# Mutational analysis of a minibinder against a nucleotidyl transferase domain protein

The target is a polymerase nucleotidyl transferase domain-containing protein from Desulfuromonadales.

Target sequence: MPLSAGDRALALELKERLAGLGELVEFRVFGPRLRGDEARDMDVWAVFATVDGTLQMQVDAACIAVGFENGVTLCPLISSQNEASSPDAPPIVQKIRSEGVQI

Starting binder sequence: MDLFEELKEEFEEAVKEFVEVLKESKNDEEFKKAVRELMIAVLAEPIYEIMEEFEHLDHEERFEINRELIKFAQELASEQMEKIEEELN

Folding the sequences together gives this model.
């Protein structure tokens, strides 16, 4: 099911904030918003060249801030580029790569 | 330990320290900026610290726990913003 114009705009706003935190390689929406659910959650997958604890904290902070301003819960899953491209990537990552909507 | 009660207690204590700064905000943009900075300063770090307890779980399990912590943090922020706005009358 395609994303609404509003969901696309929200996802793009978050993507722009995350791109300021590191080298963002790929960004996808997955989960309930793709299934047409009217949930308040939007699940996003963000792939950065490298990931450490400082980046994870900054991503959570950006999601909280943008989500608060928009009345939505933005739920991030973060992968490093090496993890995201691995044939042994976790099942959730493999599913996102096949079903997630690239922004 | 209740993870959500720990987050709530840390947030409420930090808000007490910021109340006078927030009361001095006189327009929507300064108020919104103060709220964002408060949420960044008091919510993201405790969430990260809590998530360290779960480094041994798989990616999906950690993602779901993080979702619940973020959701709870936003609910707390909304509740505190209502109280602060009422006090600024």
């Amino acid at each position: 099911m395609p994303l609404s114009a509003g969901d696309r705009a929200l996802a793009l706003e978050l993507k722009e904030r995350l791109a300021g935190l590191g080298e963002l390689v790929e960004f996808r929406v997955f989960g309930p918003r793709l299934r047409g659910d009217e949930a308040r959650d939007m699940d996003v997958w963000a792939v950065f060249a490298t990931v450490d604890g400082t980046l994870q904290m900054q991503v959570d902070a950006a999601c909280i801030a943008v989500g608060f301003e928009n009345g939505v819960t933005l739920c991030p899953l973060i992968s490093s580029q090496n993890e995201a491209s691995s044939p042994d990537a976790p099942p959730i990552v493999q599913k996102i790569r096949s079903e997630g909507v690239q922004i | 330990m209740d993870l959500f009660e720990e987050l709530k207690e840390e947030f409420e204590e930090a808000v007490k320290e910021f109340v006078e700064v927030l009361k001095e905000s006189k327009n929507d943009e300064e108020f919104k900026k103060a709220v964002r900075e408060l949420m960044i300063a008091v919510l993201a770090e405790p969430i990260y610290e809590i998530m360290e307890e779960f480094e041994h779980l798989d990616h999906e399990e950690r993602f779901e726990i993080n979702r619940e912590l973020i959701k709870f943090a936003q609910e707390l922020a909304s509740e505190q913003m209502e109280k602060i706005e009422e006090e600024l009358n």

All structures and binding outcomes described here are computed predictions rather than experimental measurements.

Round 1. Computed ranking places Glu45Met with Phe63Thr far below the starting design, which remains the current lead. Phe63, in binder helix 3, rests against target Phe30, Asp43, Cys75, Pro76 and Leu77, whereas threonine only grazes Leu77. Binder Glu60 also loses target Ile92. In helix 2, Met45 touches target Met57 just as the glutamate does. The missing aromatic ring is therefore the likelier cause, although the mutations are not tested separately.

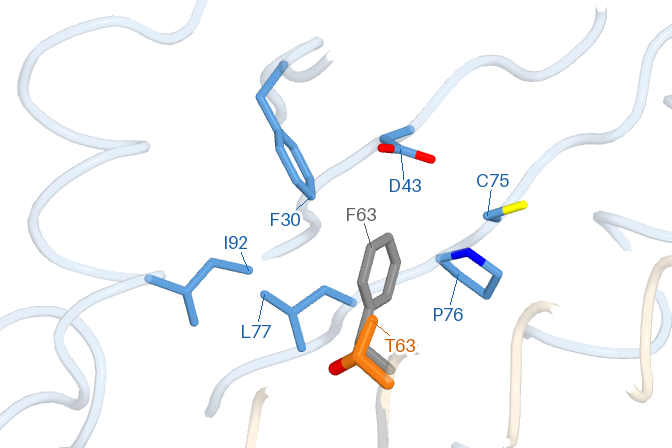
Phe63Thr near target Phe30, Asp43, Cys75, Pro76 and Leu77, with the old side chain in gray, the new one in orange and target residues in blue. Only one of the repeated predictions is pictured each time, with dashes for its possible hydrogen bonds; the text goes by what most predictions agree on, which may be fewer bonds.

Round 2. With Ala44Ile and Lys71Met, predicted binding improves, and both mutations enter the current lead. In helix 2, Ala44 reaches only target Ala61, while the larger isoleucine also covers Met57 and Asp60 on the same target helix. In helix 3, Met71 trades the lysine's salt bridge to target Asp41 for contact with target Thr73. Binder Glu45 and Tyr48 lose target Met57 and Gly53, respectively. Fuller nonpolar coverage plausibly outweighs these losses.

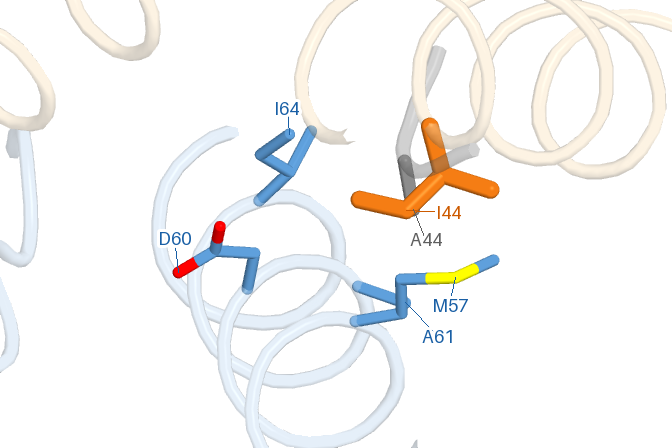
Ala44Ile beside target Met57, Asp60, Ala61 and Ile64.

Round 3. Tyr48Ser with Phe63Trp is predicted to leave binding about unchanged, and the current lead is kept. Ser48, in helix 2, still touches target Met57 despite its small size. Trp63 retains target Phe30, Asp43 and Leu77 but exchanges Cys75 and Pro76 for Ile92. The site appears able to accept a larger ring, with no net benefit in this pairing.

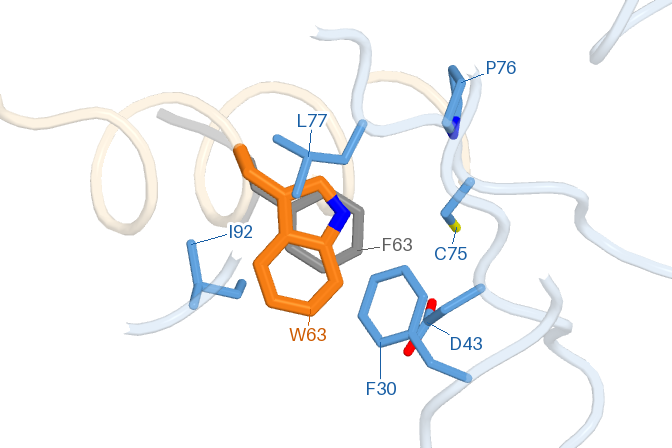
Phe63Trp among target Phe30, Asp43, Cys75, Pro76, Leu77 and Ile92.

Round 4. Relative to the current lead, Tyr48Trp with Arg67Tyr seems in the model to disfavor complex formation, and is set aside. Trp48 adds target Gln56 to its Met57 contact. Arg67, in helix 3, forms salt bridges with target Asp41 and Asp43 and touches Cys75. Tyrosine cannot form those bridges and instead lies against target Asp41, Thr73 and Cys75, while binder Met71 loses Thr73. Either bulky ring may fit poorly, and the pairing does not show which matters.

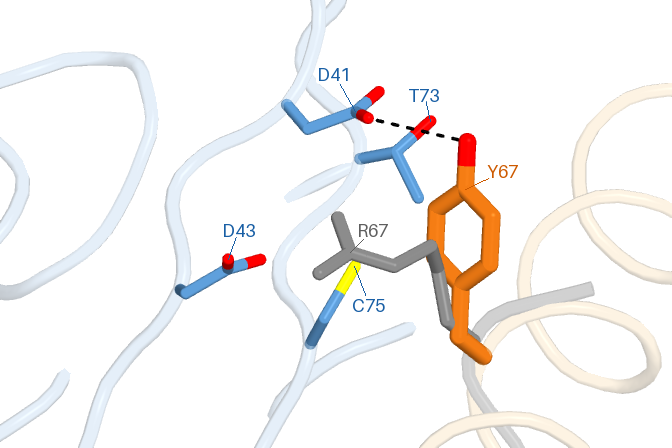
Arg67Tyr near target Asp41, Asp43, Thr73 and Cys75.

Round 5. The predicted effect of Asn66Ser with Gln74Glu is to reduce binding sharply, so the current lead stands. Both positions lie in helix 3. Asn66 hydrogen-bonds to target Asp60, but the shorter serine finds no stable partner. Gln74 hydrogen-bonds to the backbone of target Val72, whereas glutamate bonds to target Thr73. Binder Tyr48 gains target Gln56, but binder Ile70 and Ala77 lose target Pro76 and Phe68, suggesting that helix 3 sits less snugly.

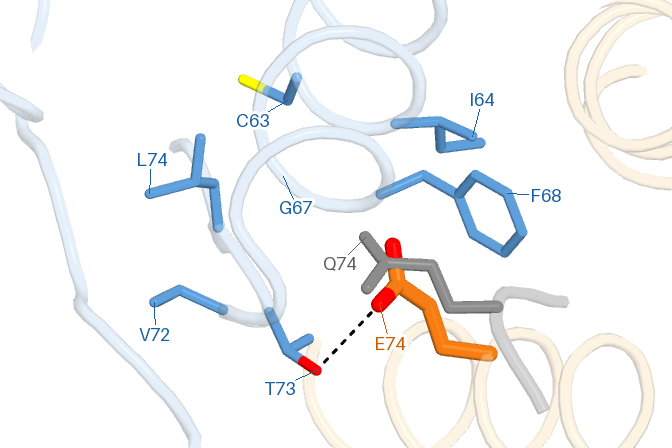
Gln74Glu near target Ile64, Phe68, Val72 and Thr73.

Round 6. Ile44Leu may, by prediction, render the binder less potent than the current lead, and is not adopted. Leucine keeps target Asp60 and Ala61 but loses Met57. The two side chains are equally large and similarly hydrophobic, so this single mutation points to shape, and probably to reaching Met57, as what counts at position 44.

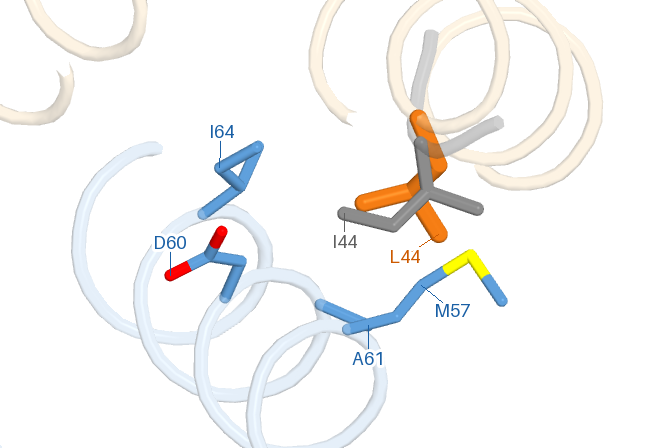
Ile44Leu beside target Met57, Asp60, Ala61 and Ile64.

Round 7. Modelling places Ile47Asp with Tyr48Leu far below the current lead, and neither is kept. Ile47, in helix 2, lightly brushes target Asp60 and Ile64. Aspartate puts a negative charge directly beside that Asp60, while Leu48 preserves the contact with target Met57. Along the helix, binder Arg36 shifts from target Phe68 to Ala65, and binder Ile40 and Ile44 lose target Ala65 and Asp60, respectively. Charge repulsion that unsettles helix 2 is a reasonable inference.

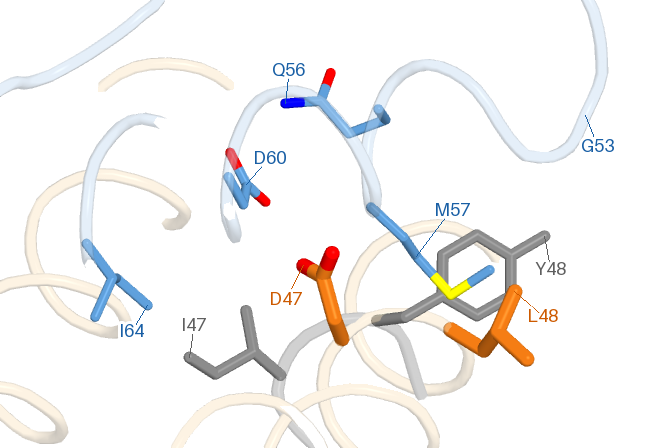
Ile47Asp and Tyr48Leu near target Gln56, Met57, Asp60 and Ile64.

Round 8. With Ile44Gln and Ile47Asp, computed binding deteriorates greatly, and the current lead is retained. Neither new residue holds a lasting contact with the target, and binder Tyr48 loses target Met57. Replacing two nonpolar side chains with polar ones seems to release this part of helix 2. Asp47 is shared with the previous variant, which makes it a suspect, but it is not tested alone.

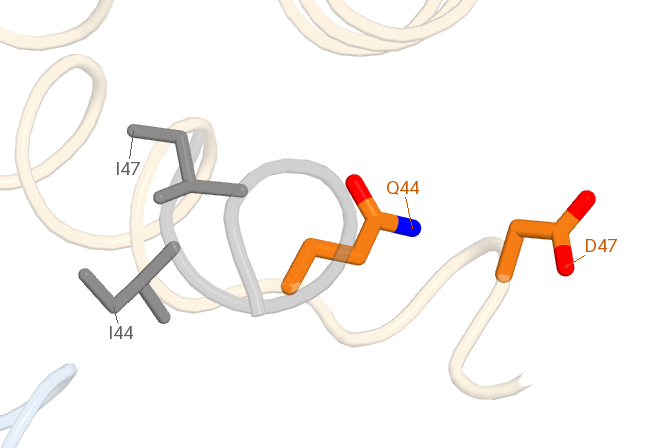
Ile44Gln and Ile47Asp, with the earlier binder superimposed on the new pose and no target residue close enough to be drawn.

Round 9. Ile40Phe with Phe63Trp is predicted to weaken binding severely, and is discarded. Ile40, in helix 2, sits against target Ala61 and Ala65, and phenylalanine shifts to Ile64 and Ala65. Trp63 makes the same contacts as in round 3, where the outcome is neutral. Suspicion thus falls mainly on Phe40, whose ring may be too bulky for the close approach that the two target alanines allow.

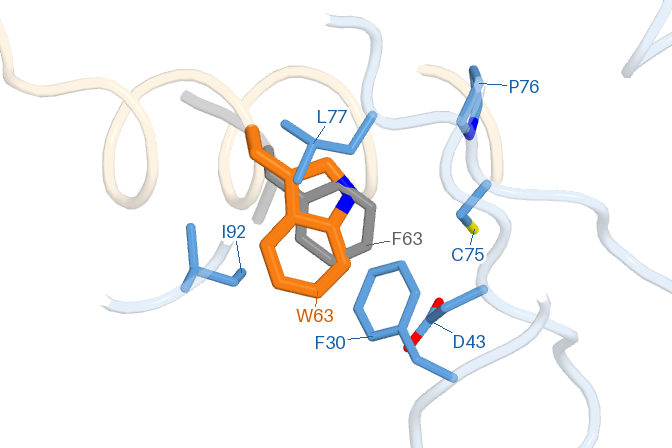
Phe63Trp with target Phe30, Asp43, Leu77 and Ile92 among the surrounding residues.

Round 10. Relative to the current lead, Phe31Tyr seems in the model to favor complex formation, and it is carried forward. Position 31 lies in helix 2, and neither ring makes a persistent contact with the target. The added hydroxyl might act through the binder's own structure, but the contacts do not explain the gain.

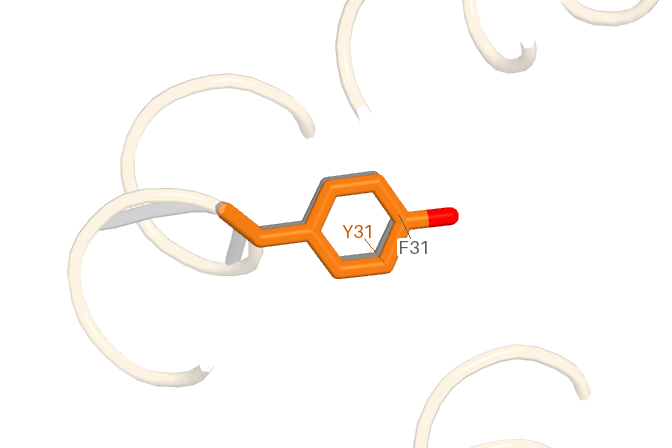
Phe31Tyr, with no target residue near enough to be drawn.

Round 11. The computed effect of Phe63Trp with Gln74Leu is to reduce binding greatly, and the current lead stays. Trp63 touches target Phe30, Leu77 and Ile92 and hydrogen-bonds to the backbone of Pro76, but loses Asp43 and Cys75. Binder Leu74 gives up the hydrogen bond to target Val72 for contact with target Ile64, Phe68 and Thr73. Binder Ile70 gains target Asp60, and binder His59 loses target Pro90. These mixed changes do not readily account for so large a drop.

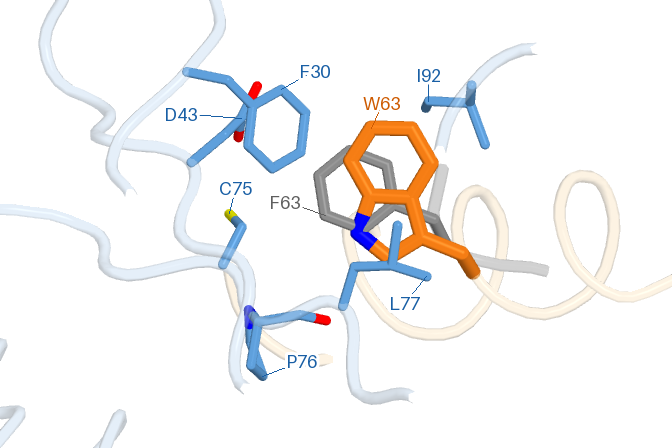
Phe63Trp near target Phe30, Pro76, Leu77 and Ile92.

Round 12. Arg67Glu with Met71Ser may, by prediction, leave the binder about as potent as the current lead, which is kept. Glu67 still touches target Cys75 but replaces the salt bridges with like charge close to target Asp41 and Asp43. Ser71 only skims target Thr73, and binder His59 loses target Leu77 and a hydrogen bond to the backbone of target Ile78. Tolerance of a charge reversal suggests that the bridges contribute little, and that their loss alone does not explain round 4.

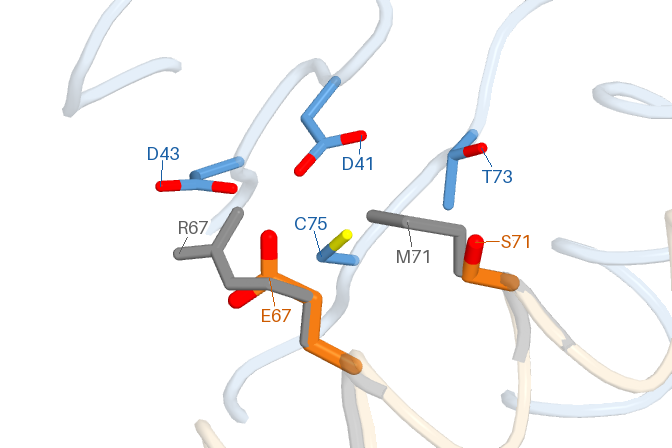
Arg67Glu and Met71Ser near target Asp41, Asp43, Thr73 and Cys75.

Round 13. Computed ranking places Ile44Ala far below the current lead, so isoleucine is retained. Restoring the original alanine leaves only the contact with target Ala61, removing Met57 and Asp60, and binder Arg36 loses target Phe68. This reversion isolates position 44 and supports the view that Ile44 contributes substantially to the gain in round 2.

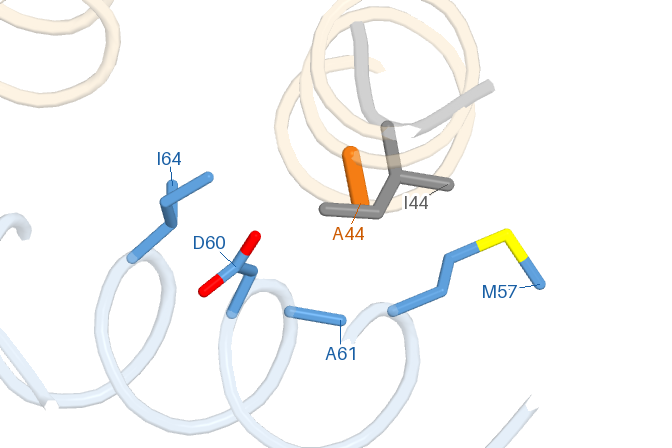
Ile44Ala beside target Met57, Asp60, Ala61 and Ile64.

Round 14. With Ile44Glu and Gln74Leu, predicted binding improves, and both mutations join the current lead. Glu44 loses target Asp60 but keeps Met57 and Ala61, presumably through its nonpolar stem. Binder Leu74 again replaces the hydrogen bond to target Val72 with contacts to target Ile64, Phe68 and Thr73, a largely hydrophobic patch. Binder Ile40, Ile47 and Met51 gain target Ile64, Asp60 and Gln56, respectively, while binder His59 and Glu60 lose target Ile78 and Ile92. Neither mutation is isolated, and the contrast with round 11 suggests that Leu74 depends on its partner.

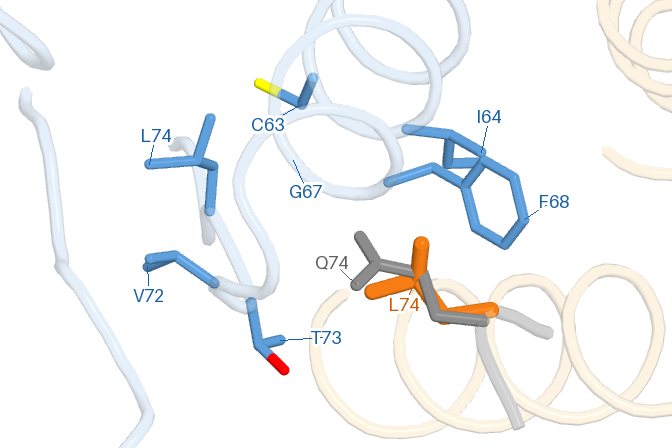
Gln74Leu near target Ile64, Phe68, Val72 and Thr73.

Round 15. Phe63Trp with Met71Ile is expected to leave binding essentially unchanged, and neither is adopted. Trp63 holds only target Phe30 and Leu77, and binder His59 loses its hydrogen bond to target Glu83. Ile71, like the methionine in the current lead, makes only marginal contact with target Thr73. The lost contacts carry no evident cost here.

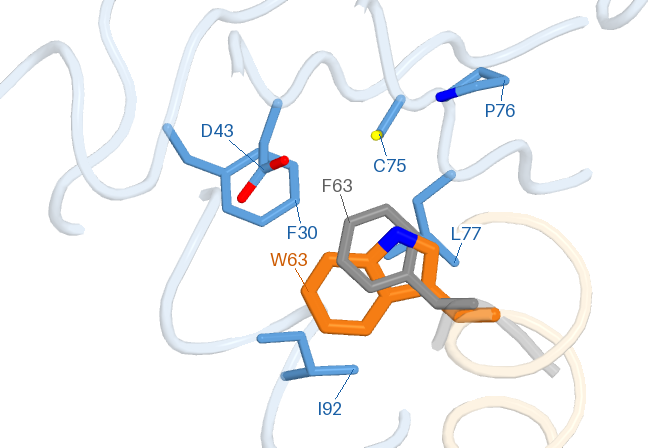
Phe63Trp shown with target Phe30, Leu77 and neighboring residues.

Round 16. Relative to the current lead, Phe63Trp with Ala77Leu seems in the model to disfavor complex formation, and is not kept. Trp63 again exchanges target Cys75 and Pro76 for Ile92. At binder position 77 in helix 3, leucine touches target Phe68 just as alanine does, so the extra bulk finds no new partner. Binder Ile70 gains target Asp60. Either enlargement could be responsible.

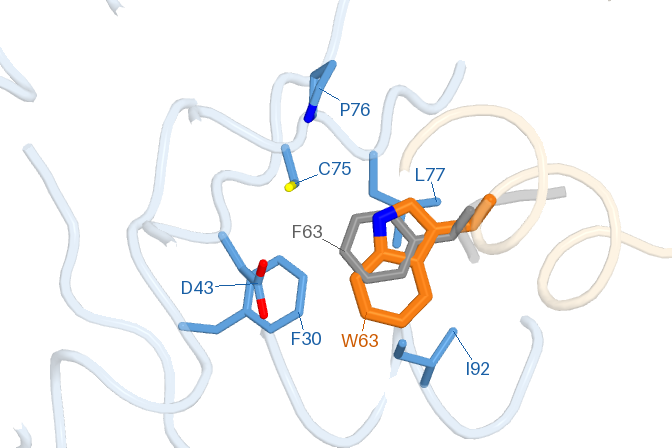
Phe63Trp amid target Phe30, Asp43, Cys75, Pro76, Leu77 and Ile92.

Round 17. The predicted effect of Asp58Pro with Phe63Trp is to reduce binding, and the current lead is unchanged. Position 58 lies in the binder loop before helix 3, and neither residue there engages the target steadily. Trp63 touches target Phe30, Leu77 and Ile92 but loses Asp43, Cys75 and Pro76. Binder Ile70 gains target Asp60, while binder Ile40 and Ala73 lose target Ala61 and Ile64, respectively. A stiffer loop or the larger ring may shift the helices.

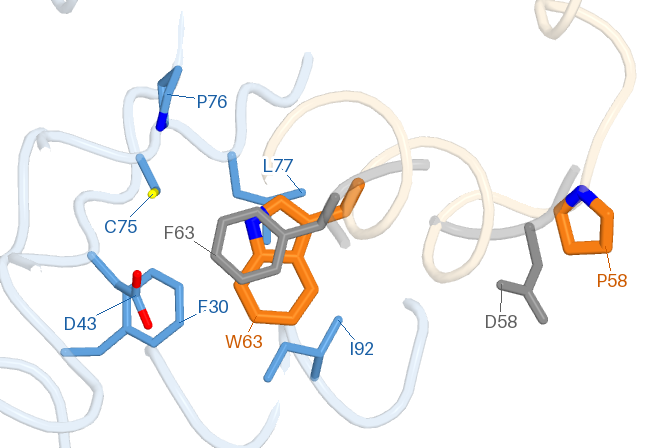
Phe63Trp and Asp58Pro, with target Phe30, Pro76, Leu77 and Ile92 among the residues drawn.

The best design overall comes from round 14 and differs from the start by Phe31Tyr, Ala44Glu, Lys71Met and Gln74Leu. It is predicted to bind far better than the starting design, with a confidently modelled interface.

Final binder sequence: MDLFEELKEEFEEAVKEFVEVLKESKNDEEYKKAVRELMIAVLEEPIYEIMEEFEHLDHEERFEINRELIMFALELASEQMEKIEEELN

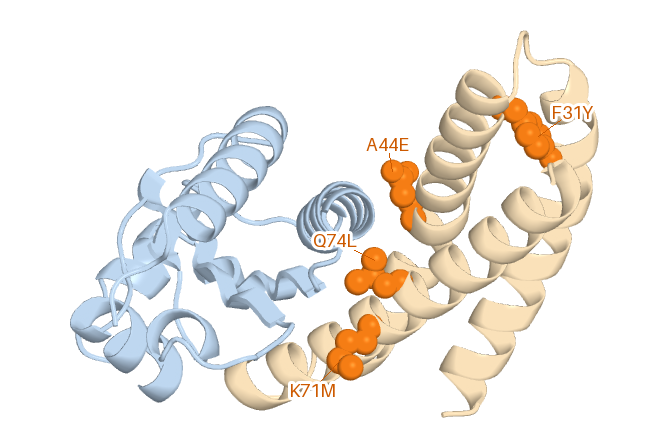
The final complex, with the target in pale blue, the binder in pale orange and side chains that differ from the start as orange spheres.

The predictions favor a binder that covers the target helix from Gln56 to Phe68 and sets an aromatic ring against the strand carrying Cys75 to Leu77. On binder helix 2, position 44 does best with a side chain that reaches both target Met57 and Ala61, as isoleucine does and as glutamate does alongside Leu74. Isoleucine remains the preferred residue at binder positions 40 and 47, and Tyr31 is favored for reasons the contacts leave open.

On helix 3, the predictions favor Phe63, since none of the tryptophan variants improves on its lead. They also support keeping Asn66 opposite target Asp60 and, together with Glu44, placing leucine at 74 against target Ile64 and Phe68. Binder Ile70 and His59 touch the target but are not varied, while position 71 appears permissive and the Arg67 salt bridges appear dispensable.

Alanine and leucine at binder position 44 are the clearest choices to avoid. On the less certain evidence of paired mutations, the predictions also disfavor a small residue at 63, a bulky ring at 40, aspartate at 47 beside target Asp60, and Ser66 combined with Glu74.